Target, a YugN family protein from an unclassified Bacillus: MQFTNSKLTGAVIDFALLTDVMQNHHFVLAGQWDYERVTYDYKFEILTDVYYLRVRGFAVEGDVGGRHAQIKLIEPLLGKHYYPHGVEYGENEKFPTNVLQKSEQLLQNIEKELTELAIIE

Starting binder, an 80-residue minibinder: NFFRSVRYAIYMAALAHVRARGGIDPELARLLREFLSLSPDELERAYRRIVEEPGSLSEEERRDYERAMELIERILRRLQ

Modelled complex:
Amino acid sequence: MQFTNSKLTGAVIDFALLTDVMQNHHFVLAGQWDYERVTYDYKFEILTDVYYLRVRGFAVEGDVGGRHAQIKLIEPLLGKHYYPHGVEYGENEKFPTNVLQKSEQLLQNIEKELTELAIIE
Amino acid sequence: NFFRSVRYAIYMAALAHVRARGGIDPELARLLREFLSLSPDELERAYRRIVEEPGSLSEEERRDYERAMELIERILRRLQ
Repeated sequence: MQFTNSKLTGAVIDFALLTDVMQNHHFVLAGQWDYERVTYDYKFEILTDVYYLRVRGFAVEGDVGGRHAQIKLIEPLLGKHYYPHGVEYGENEKFPTNVLQKSEQLLQNIEKELTELAIIE
Repeated sequence: NFFRSVRYAIYMAALAHVRARGGIDPELARLLREFLSLSPDELERAYRRIVEEPGSLSEEERRDYERAMELIERILRRLQ
């Protein structure tokens, strides 16, 4: 599932600041920072089902050591984890209502904070 | 790049300010947007020329650098 109306899409933000904001909203930085792409995940565990709300971005301006690279965010995704193949983000995925509602709230909370910082519109 | 570190520090202070007060005033928001539009790489290059080759900046380049420094000061004042 894609969040096509998210205000996060296209926002440009310092990597260290972005990481702090996302972690304060309980997202986890997935993997090691490779100086090019970044992924933040929020994990849902509902019985045996696992879902991820994923916020991704890529560096549009680098930095020595990578800490202050400028990250451009792309469309947030919601997907279901399928053992052993990983997460599926297709448009035809069905999600529990509470996962959908929480995902929207999490994105809105991040958007509000970035708006208050004058980083996004 | 020193100015990227300055940008980060300013936005961390702004984030703390927002969380403590529930927002920022419109003037501070305008100043932050203007600051975000500045190129840290251009500022770093200007700073290096000031130190290494005093007088090498054009009048326009020097004024742009001075305006950026004043903008930072105004932002910091409002965050306090």

The site combines a nonpolar patch on the target (L17, L117, I119) with nearby acids (D20, E61, D63, E113, E116). Binder helix 1 makes most of the starting contacts, with a few more from the following loop and helix 2. All structures here are computed, and every verdict on binding is a prediction drawn from a modeled interface, not a measurement. Each step makes substitutions in the incumbent, the best binder so far.

## Step 1: L15->Y + R19->Y

Against the incumbent, here the starting binder, this variant is predicted to bind far more weakly. In helix 1, L15 packs on target E113 and L117, while R19 lies against target N24 and forms a salt bridge with E113. The two tyrosines yield no reliable pose. Added bulk and lost charge are both possible causes.

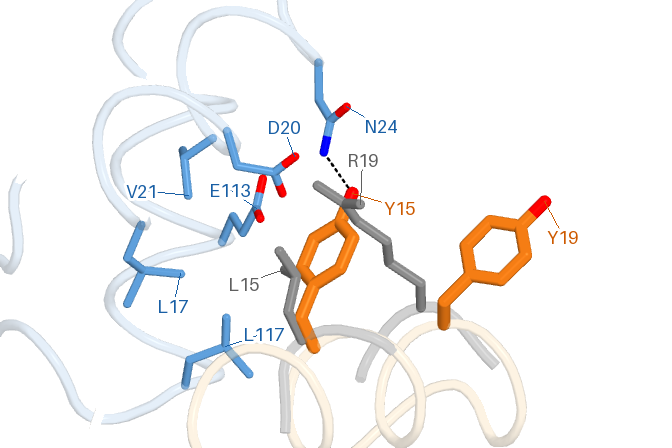
L15->Y + R19->Y near target L17, D20, E113 and L117, with old side chains in gray, new ones in orange and target residues in blue. Throughout, dashed lines are the polar contacts of just the one model drawn; the text counts only contacts that most of the models share.

## Step 2: L15->V + A29->N

This pair is worth a look because it impairs predicted binding. No convincing complex emerges. The shorter valine may fail to reach target E113 and L117 as leucine does, but A29, which grazes target A118 from helix 2, becomes larger and polar at the same time.

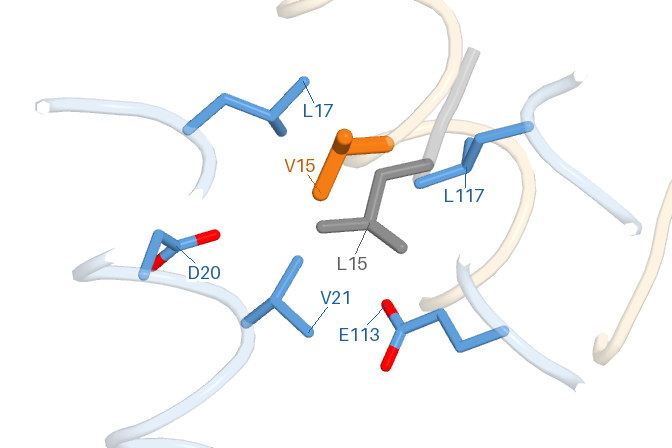
L15->V beside target L17, V21, E113 and L117.

## Step 3: Y11->F + M69->L

Under these substitutions, the modeled interface becomes stronger. F11 in helix 1 keeps the tyrosine's contacts with target L17, L117 and I119, and binder M12 gains packing on L17. Position 69, in helix 4, has no lasting target contact before or after. Removing a hydroxyl plausibly suits the nonpolar patch, though neither change is tested alone. Both are carried forward.

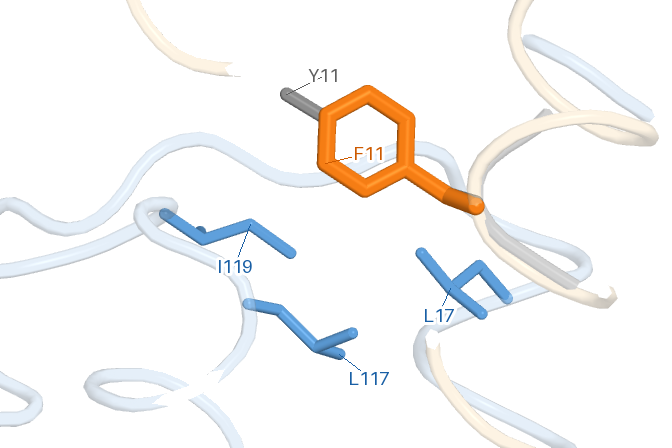
Y11->F with target L17, L117 and I119.

## Step 4: L15->F + R33->D

Compared with the new incumbent, this variant is expected to bind much more weakly, and it cannot be placed with confidence. A rigid ring may not fit where L15 meets target E113 and L117. In helix 2, aspartate also replaces an arginine that rests on target A118, bringing negative charge toward an already acidic surface.

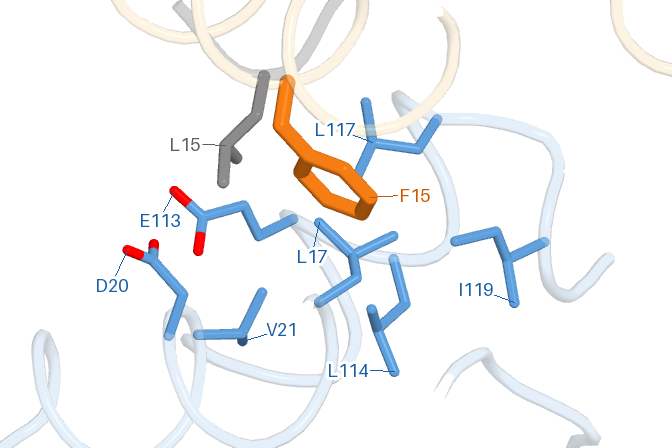
L15->F near target L17, E113 and L117, with the variant laid onto the earlier pose.

## Step 5: R19->Y

This substitution is instructive because it severely impairs predicted binding. The incumbent's R19 forms salt bridges with target D20 and E113 and packs on N24. Neutral tyrosine can make neither bridge, which probably explains why no dependable pose remains. The change could by itself account for the loss in step 1.

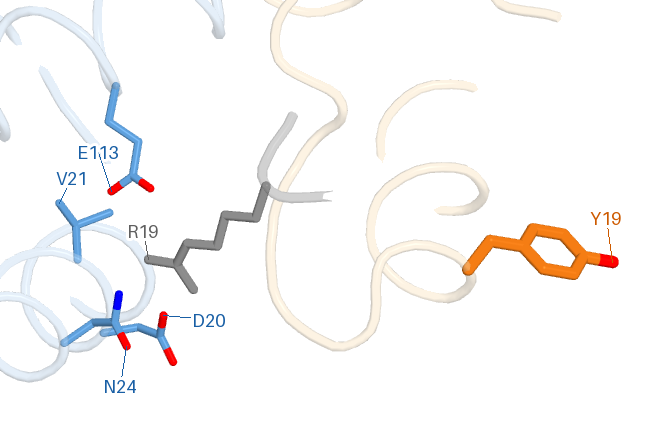
R19->Y among target D20, V21, N24 and E113, with the variant overlaid on the earlier pose.

## Step 6: A14->V

With valine at binder position 14, the computed interface becomes far weaker. A14 in helix 1 only brushes target L117, yet the variant has no well-defined binding mode. There may be little room beyond a methyl group, and valine's branched side chain also suits a helix less well.

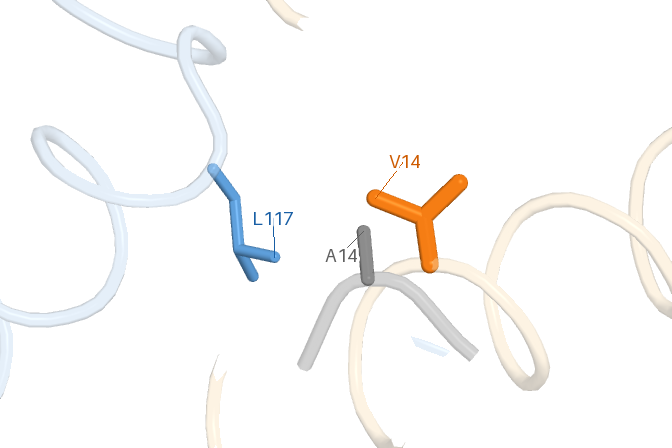
A14->V next to target L117.

## Step 7: L15->Q + R33->W

This variant is predicted to bind much more weakly than the incumbent, with its placement left uncertain. Glutamine puts a polar amide where leucine packs on target L117, and tryptophan puts a large ring where arginine meets target A118. Either could be responsible, although poor packing at 15 would fit all the replacements tried there.

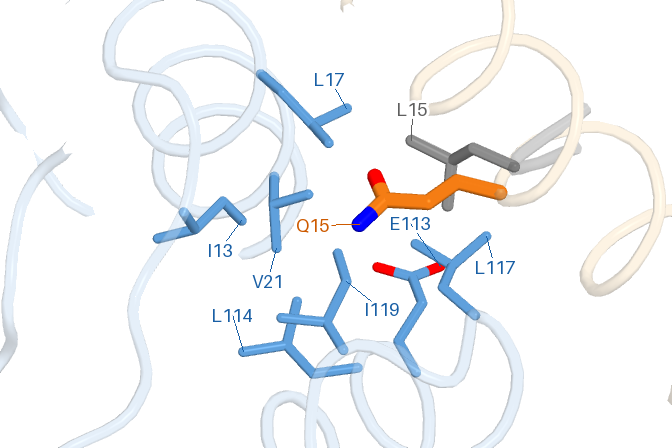
L15->Q near target L17, V21, E113 and L117, with the variant superposed on the earlier pose.

## Step 8: S5->L + A29->I

These substitutions merit attention because they sharply reduce predicted binding. S5 in helix 1 barely reaches target H68, and A29 just skims target A118. Larger nonpolar groups might add packing at such edges, but no trustworthy pose results. Crowding at either position is possible; the faint original contacts do not settle it.

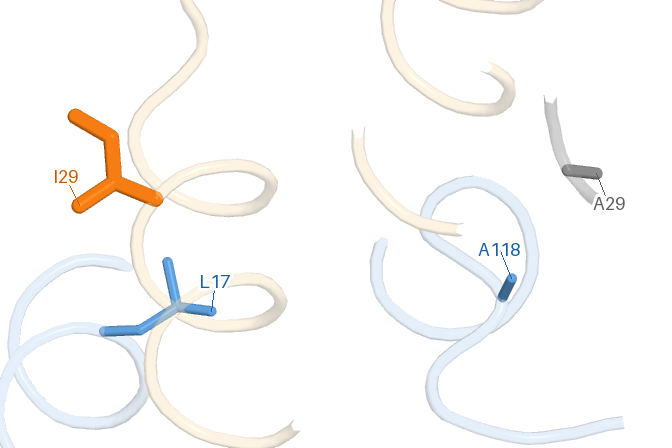
A29->I with target L17 and A118, the variant laid onto the earlier pose.

## Step 9: L36->A

Under L36->A, the modeled interface becomes much weaker. L36 in helix 2 packs against target I119, and with alanine the binder finds no settled position. Trimming the side chain likely opens a gap at the edge of the nonpolar patch, and it may loosen the binder's own helix packing too.

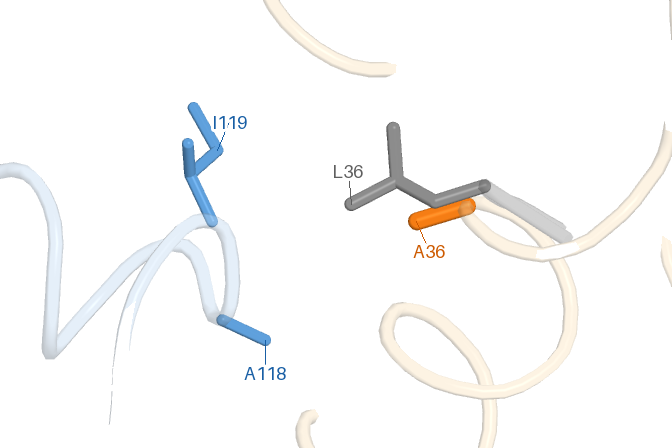
L36->A beside target A118 and I119.

## Step 10: V18->A + R33->M

Set against the incumbent, this variant is expected to bind more weakly. It adopts a different pose, in which A18 in helix 1 still packs on target E116, while M33 lies on target I119 instead of the arginine's partner, A118. A smaller side chain at 18 or the lost charge at 33 could contribute, but the shift makes the cause hard to assign.

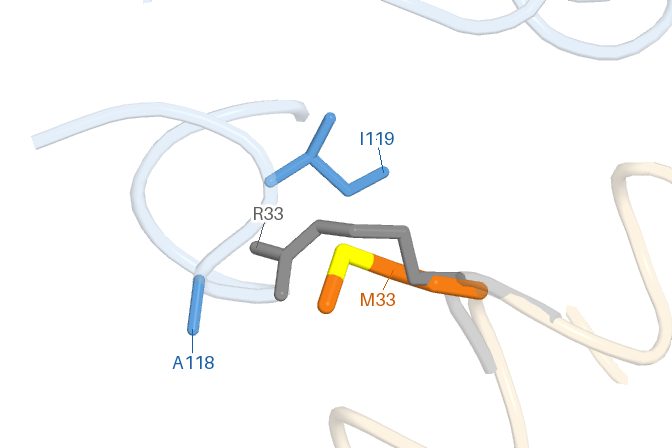
R33->M near target A118 and I119, with the old binder laid onto the new pose.

## Step 11: I24->H

This substitution deserves a look because it greatly improves predicted binding. Binder I24, in the loop after helix 1, packs on target E116. Histidine hardly touches that residue, and binder V18 loses its own packing there. The contacts therefore do not explain the gain. A more polar residue may simply suit this loop beside an acidic surface. H24 joins the incumbent.

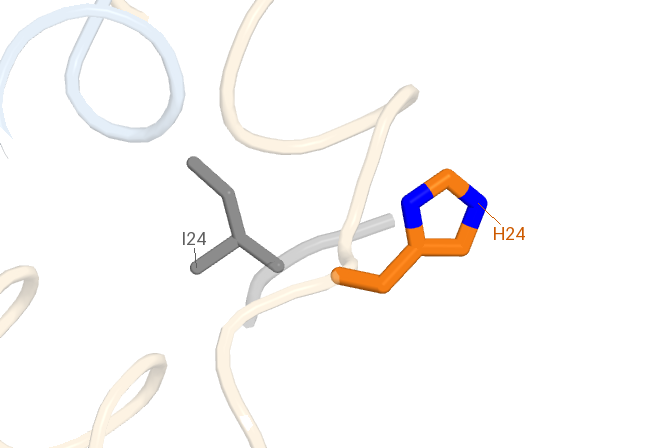
I24->H, with the old binder laid onto the new pose and no target residue close enough to draw.

## Step 12: R7->T + F11->K

With this pair, the computed interface becomes far weaker, and no credible pose is found. R7 in helix 1 is by now only in slight contact with target Q70, whereas F11 covers target L17, L117 and I119. Putting a charged lysine on that nonpolar patch is the likelier problem, though losing the arginine may add to it.

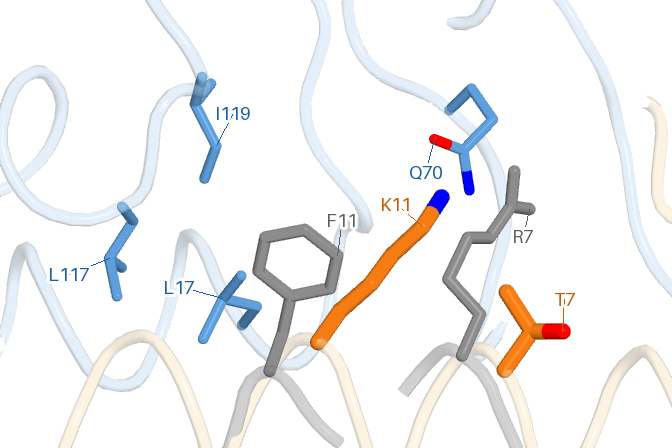
R7->T + F11->K with target L17, Q70, L117 and I119, the variant overlaid on the earlier pose.

## Step 13: R4->E + R19->Q

Relative to the incumbent, this variant is predicted to bind far more weakly. R4, at the start of helix 1, forms salt bridges with target E61 and D63 and a hydrogen bond to the backbone of G62. Glutamate would repel those acids, while glutamine at 19 gives up the bridges to target D20 and E113. With both charged anchors gone, it is understandable that the pose is unresolved.

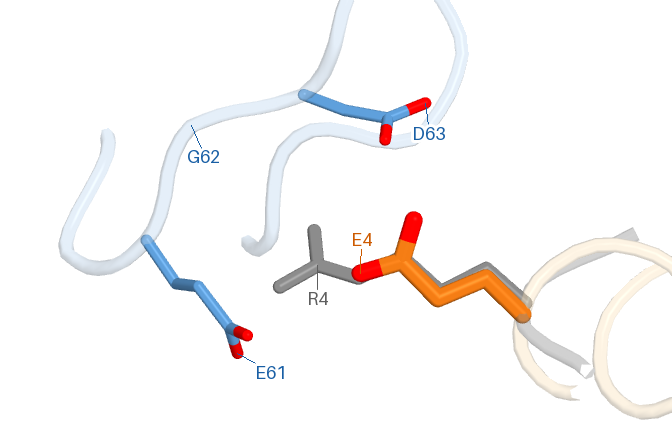
R4->E by target E61, G62 and D63, with the variant superposed on the earlier pose.

## Step 14: R4->Y + A14->E

This combination is informative because it heavily impairs predicted binding, leaving no reliable complex. Tyrosine cannot replace R4's charge pairing with target E61 and D63, and glutamate brings bulk and charge to where A14 grazes target L117. Since a change at 14 alone is costly in step 6, the role of Y4 stays open.

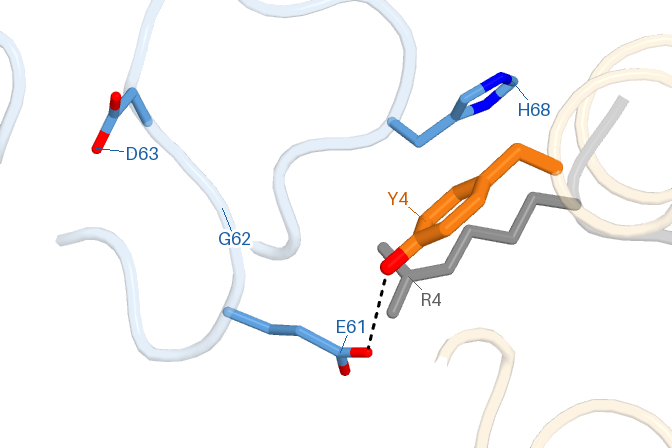
R4->Y near target E61, G62, D63 and H68.

## Step 15: M12->K + P40->M

Under these substitutions, the modeled interface becomes stronger. M12 in helix 1 packs on target L17 and D20, and K12 trades that packing for a salt bridge with D20. Position 40, in helix 3, stays without a steady target contact. Elsewhere, binder R4 packs on target H68 and S5 hydrogen-bonds to it, while Y8 loses that contact; binder V18 returns to target E116.

The new charge pair is an appealing explanation, but replacing proline could also alter helix 3, and the two effects are not separated. Both substitutions are kept.

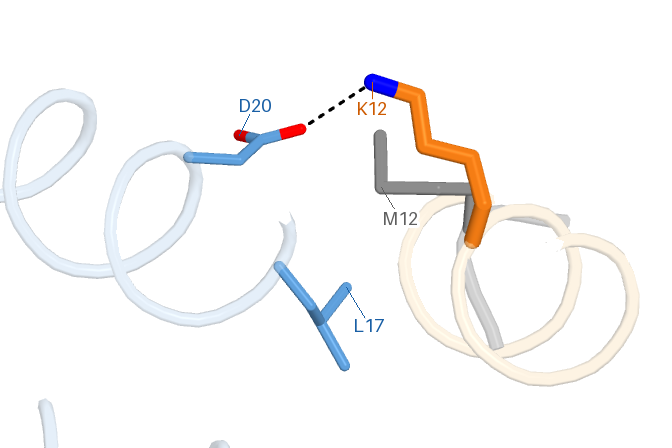
M12->K with target L17 and D20.

## Step 16: R33->K

This variant and the incumbent are predicted to bind about equally. R33 now only skims target A118, and lysine makes similarly faint contact with target A118 and E121. Binder V18 loses its packing on target E116 without evident cost. Either basic side chain seems acceptable at this edge, and the incumbent keeps R33.

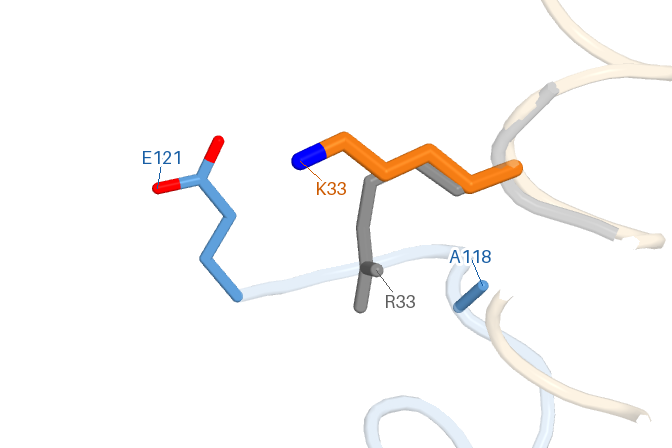
R33->K beside target A118 and E121.

## Step 17: L32->W

This substitution is worth examining because it drastically lowers predicted binding. L32 in helix 2 packs on target L117, which binder F11 and L15 also contact. Tryptophan gives no confident placement, probably because its ring is too large for a space that leucine already fills.

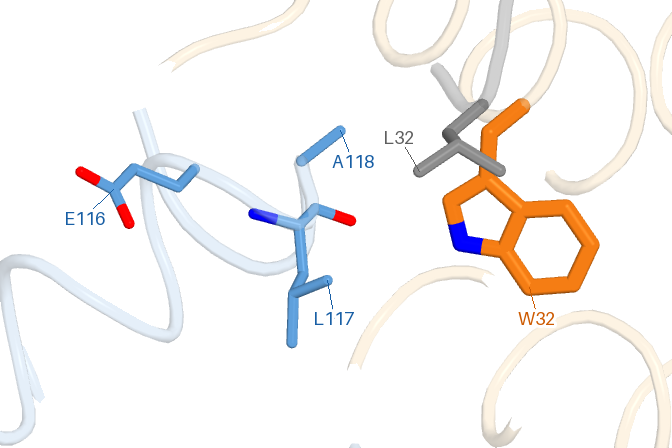
L32->W near target E116, L117 and A118.

## Step 18: R19->H + L32->G

With these two changes, the computed interface becomes much weaker and the pose is uncertain. Histidine is shorter than arginine and mostly neutral, so it is unlikely to bridge target D20 and E113. Glycine removes L32's packing on target L117 and tends to destabilize helices. Either change might suffice.

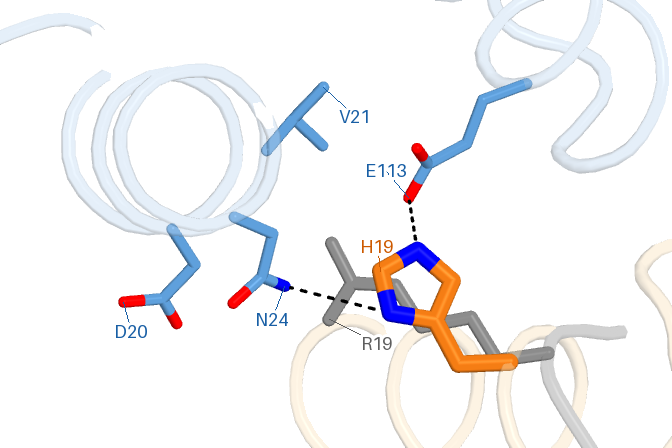
R19->H among target D20, V21, N24 and E113.

## Step 19: A14->K + R19->K

Beside the incumbent, this variant is expected to bind far more weakly, with no clear docking arrangement. K19 keeps the positive charge but lacks the broad guanidinium group with which arginine can engage both target D20 and E113. K14, however, places a long, charged chain next to target L117, so this step cannot show whether lysine alone would serve at 19.

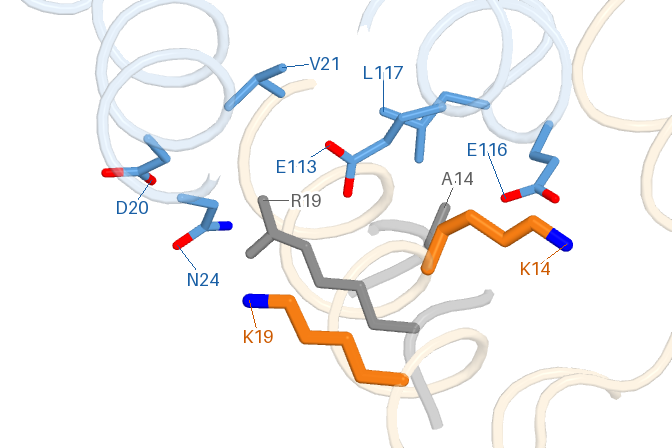
A14->K + R19->K with target D20, N24, E113, E116 and L117.

## The resulting binder

The best design overall comes from step 15 and carries Y11->F + M12->K + I24->H + P40->M + M69->L. Its modeled interface is confident, and it is predicted to bind far more tightly than the starting binder.

Final sequence: NFFRSVRYAIFKAALAHVRARGGHDPELARLLREFLSLSMDELERAYRRIVEEPGSLSEEERRDYERALELIERILRRLQ

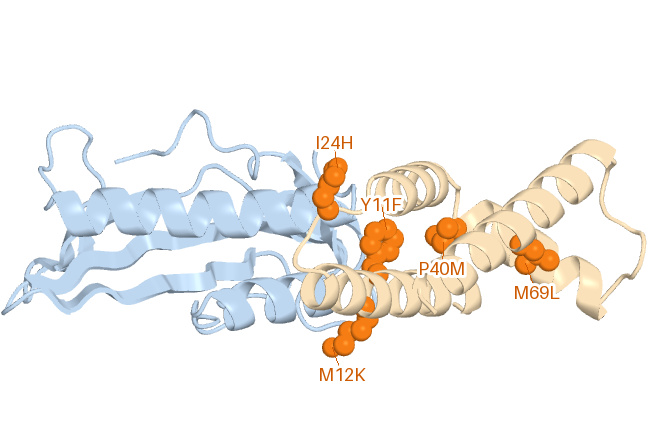
The whole final complex, with the target in pale blue, the binder in pale orange and side chains that differ from the start as orange spheres.

## What this target wants

The predictions favor a closely fitted nonpolar center. Binder F11 covers target L17, L117 and I119; L15 meets target L17, V21, E113 and L117; and L32 also rests on L117. Keep an uncharged ring at 11, leucine at 15 and 32, and a small alanine at 14. Leucine is also preferred over alanine at 36, although it is not among the final design's main contacts. The evidence at 15 comes entirely from paired substitutions.

Around that center, the models favor positive side chains facing the target's acids. Binder R19 bridges to target D20 and E113, K12 to D20, and R4 and R7 to E61. The case for R19 is the firmest, since it includes a single substitution. Binder S5 on target H68, Y8 on target D14 and A16, and V18 on target E116 complete the interface. Histidine is strongly favored over isoleucine at binder position 24, for reasons the contacts do not reveal, while position 33 accepts arginine or lysine.

The predictions argue against enlarging binder positions 14 or 32, trimming the packing leucines, putting charge on the nonpolar patch, or removing positive charge opposite the acids. A light contact, such as that of binder A14, should not be read as spare room.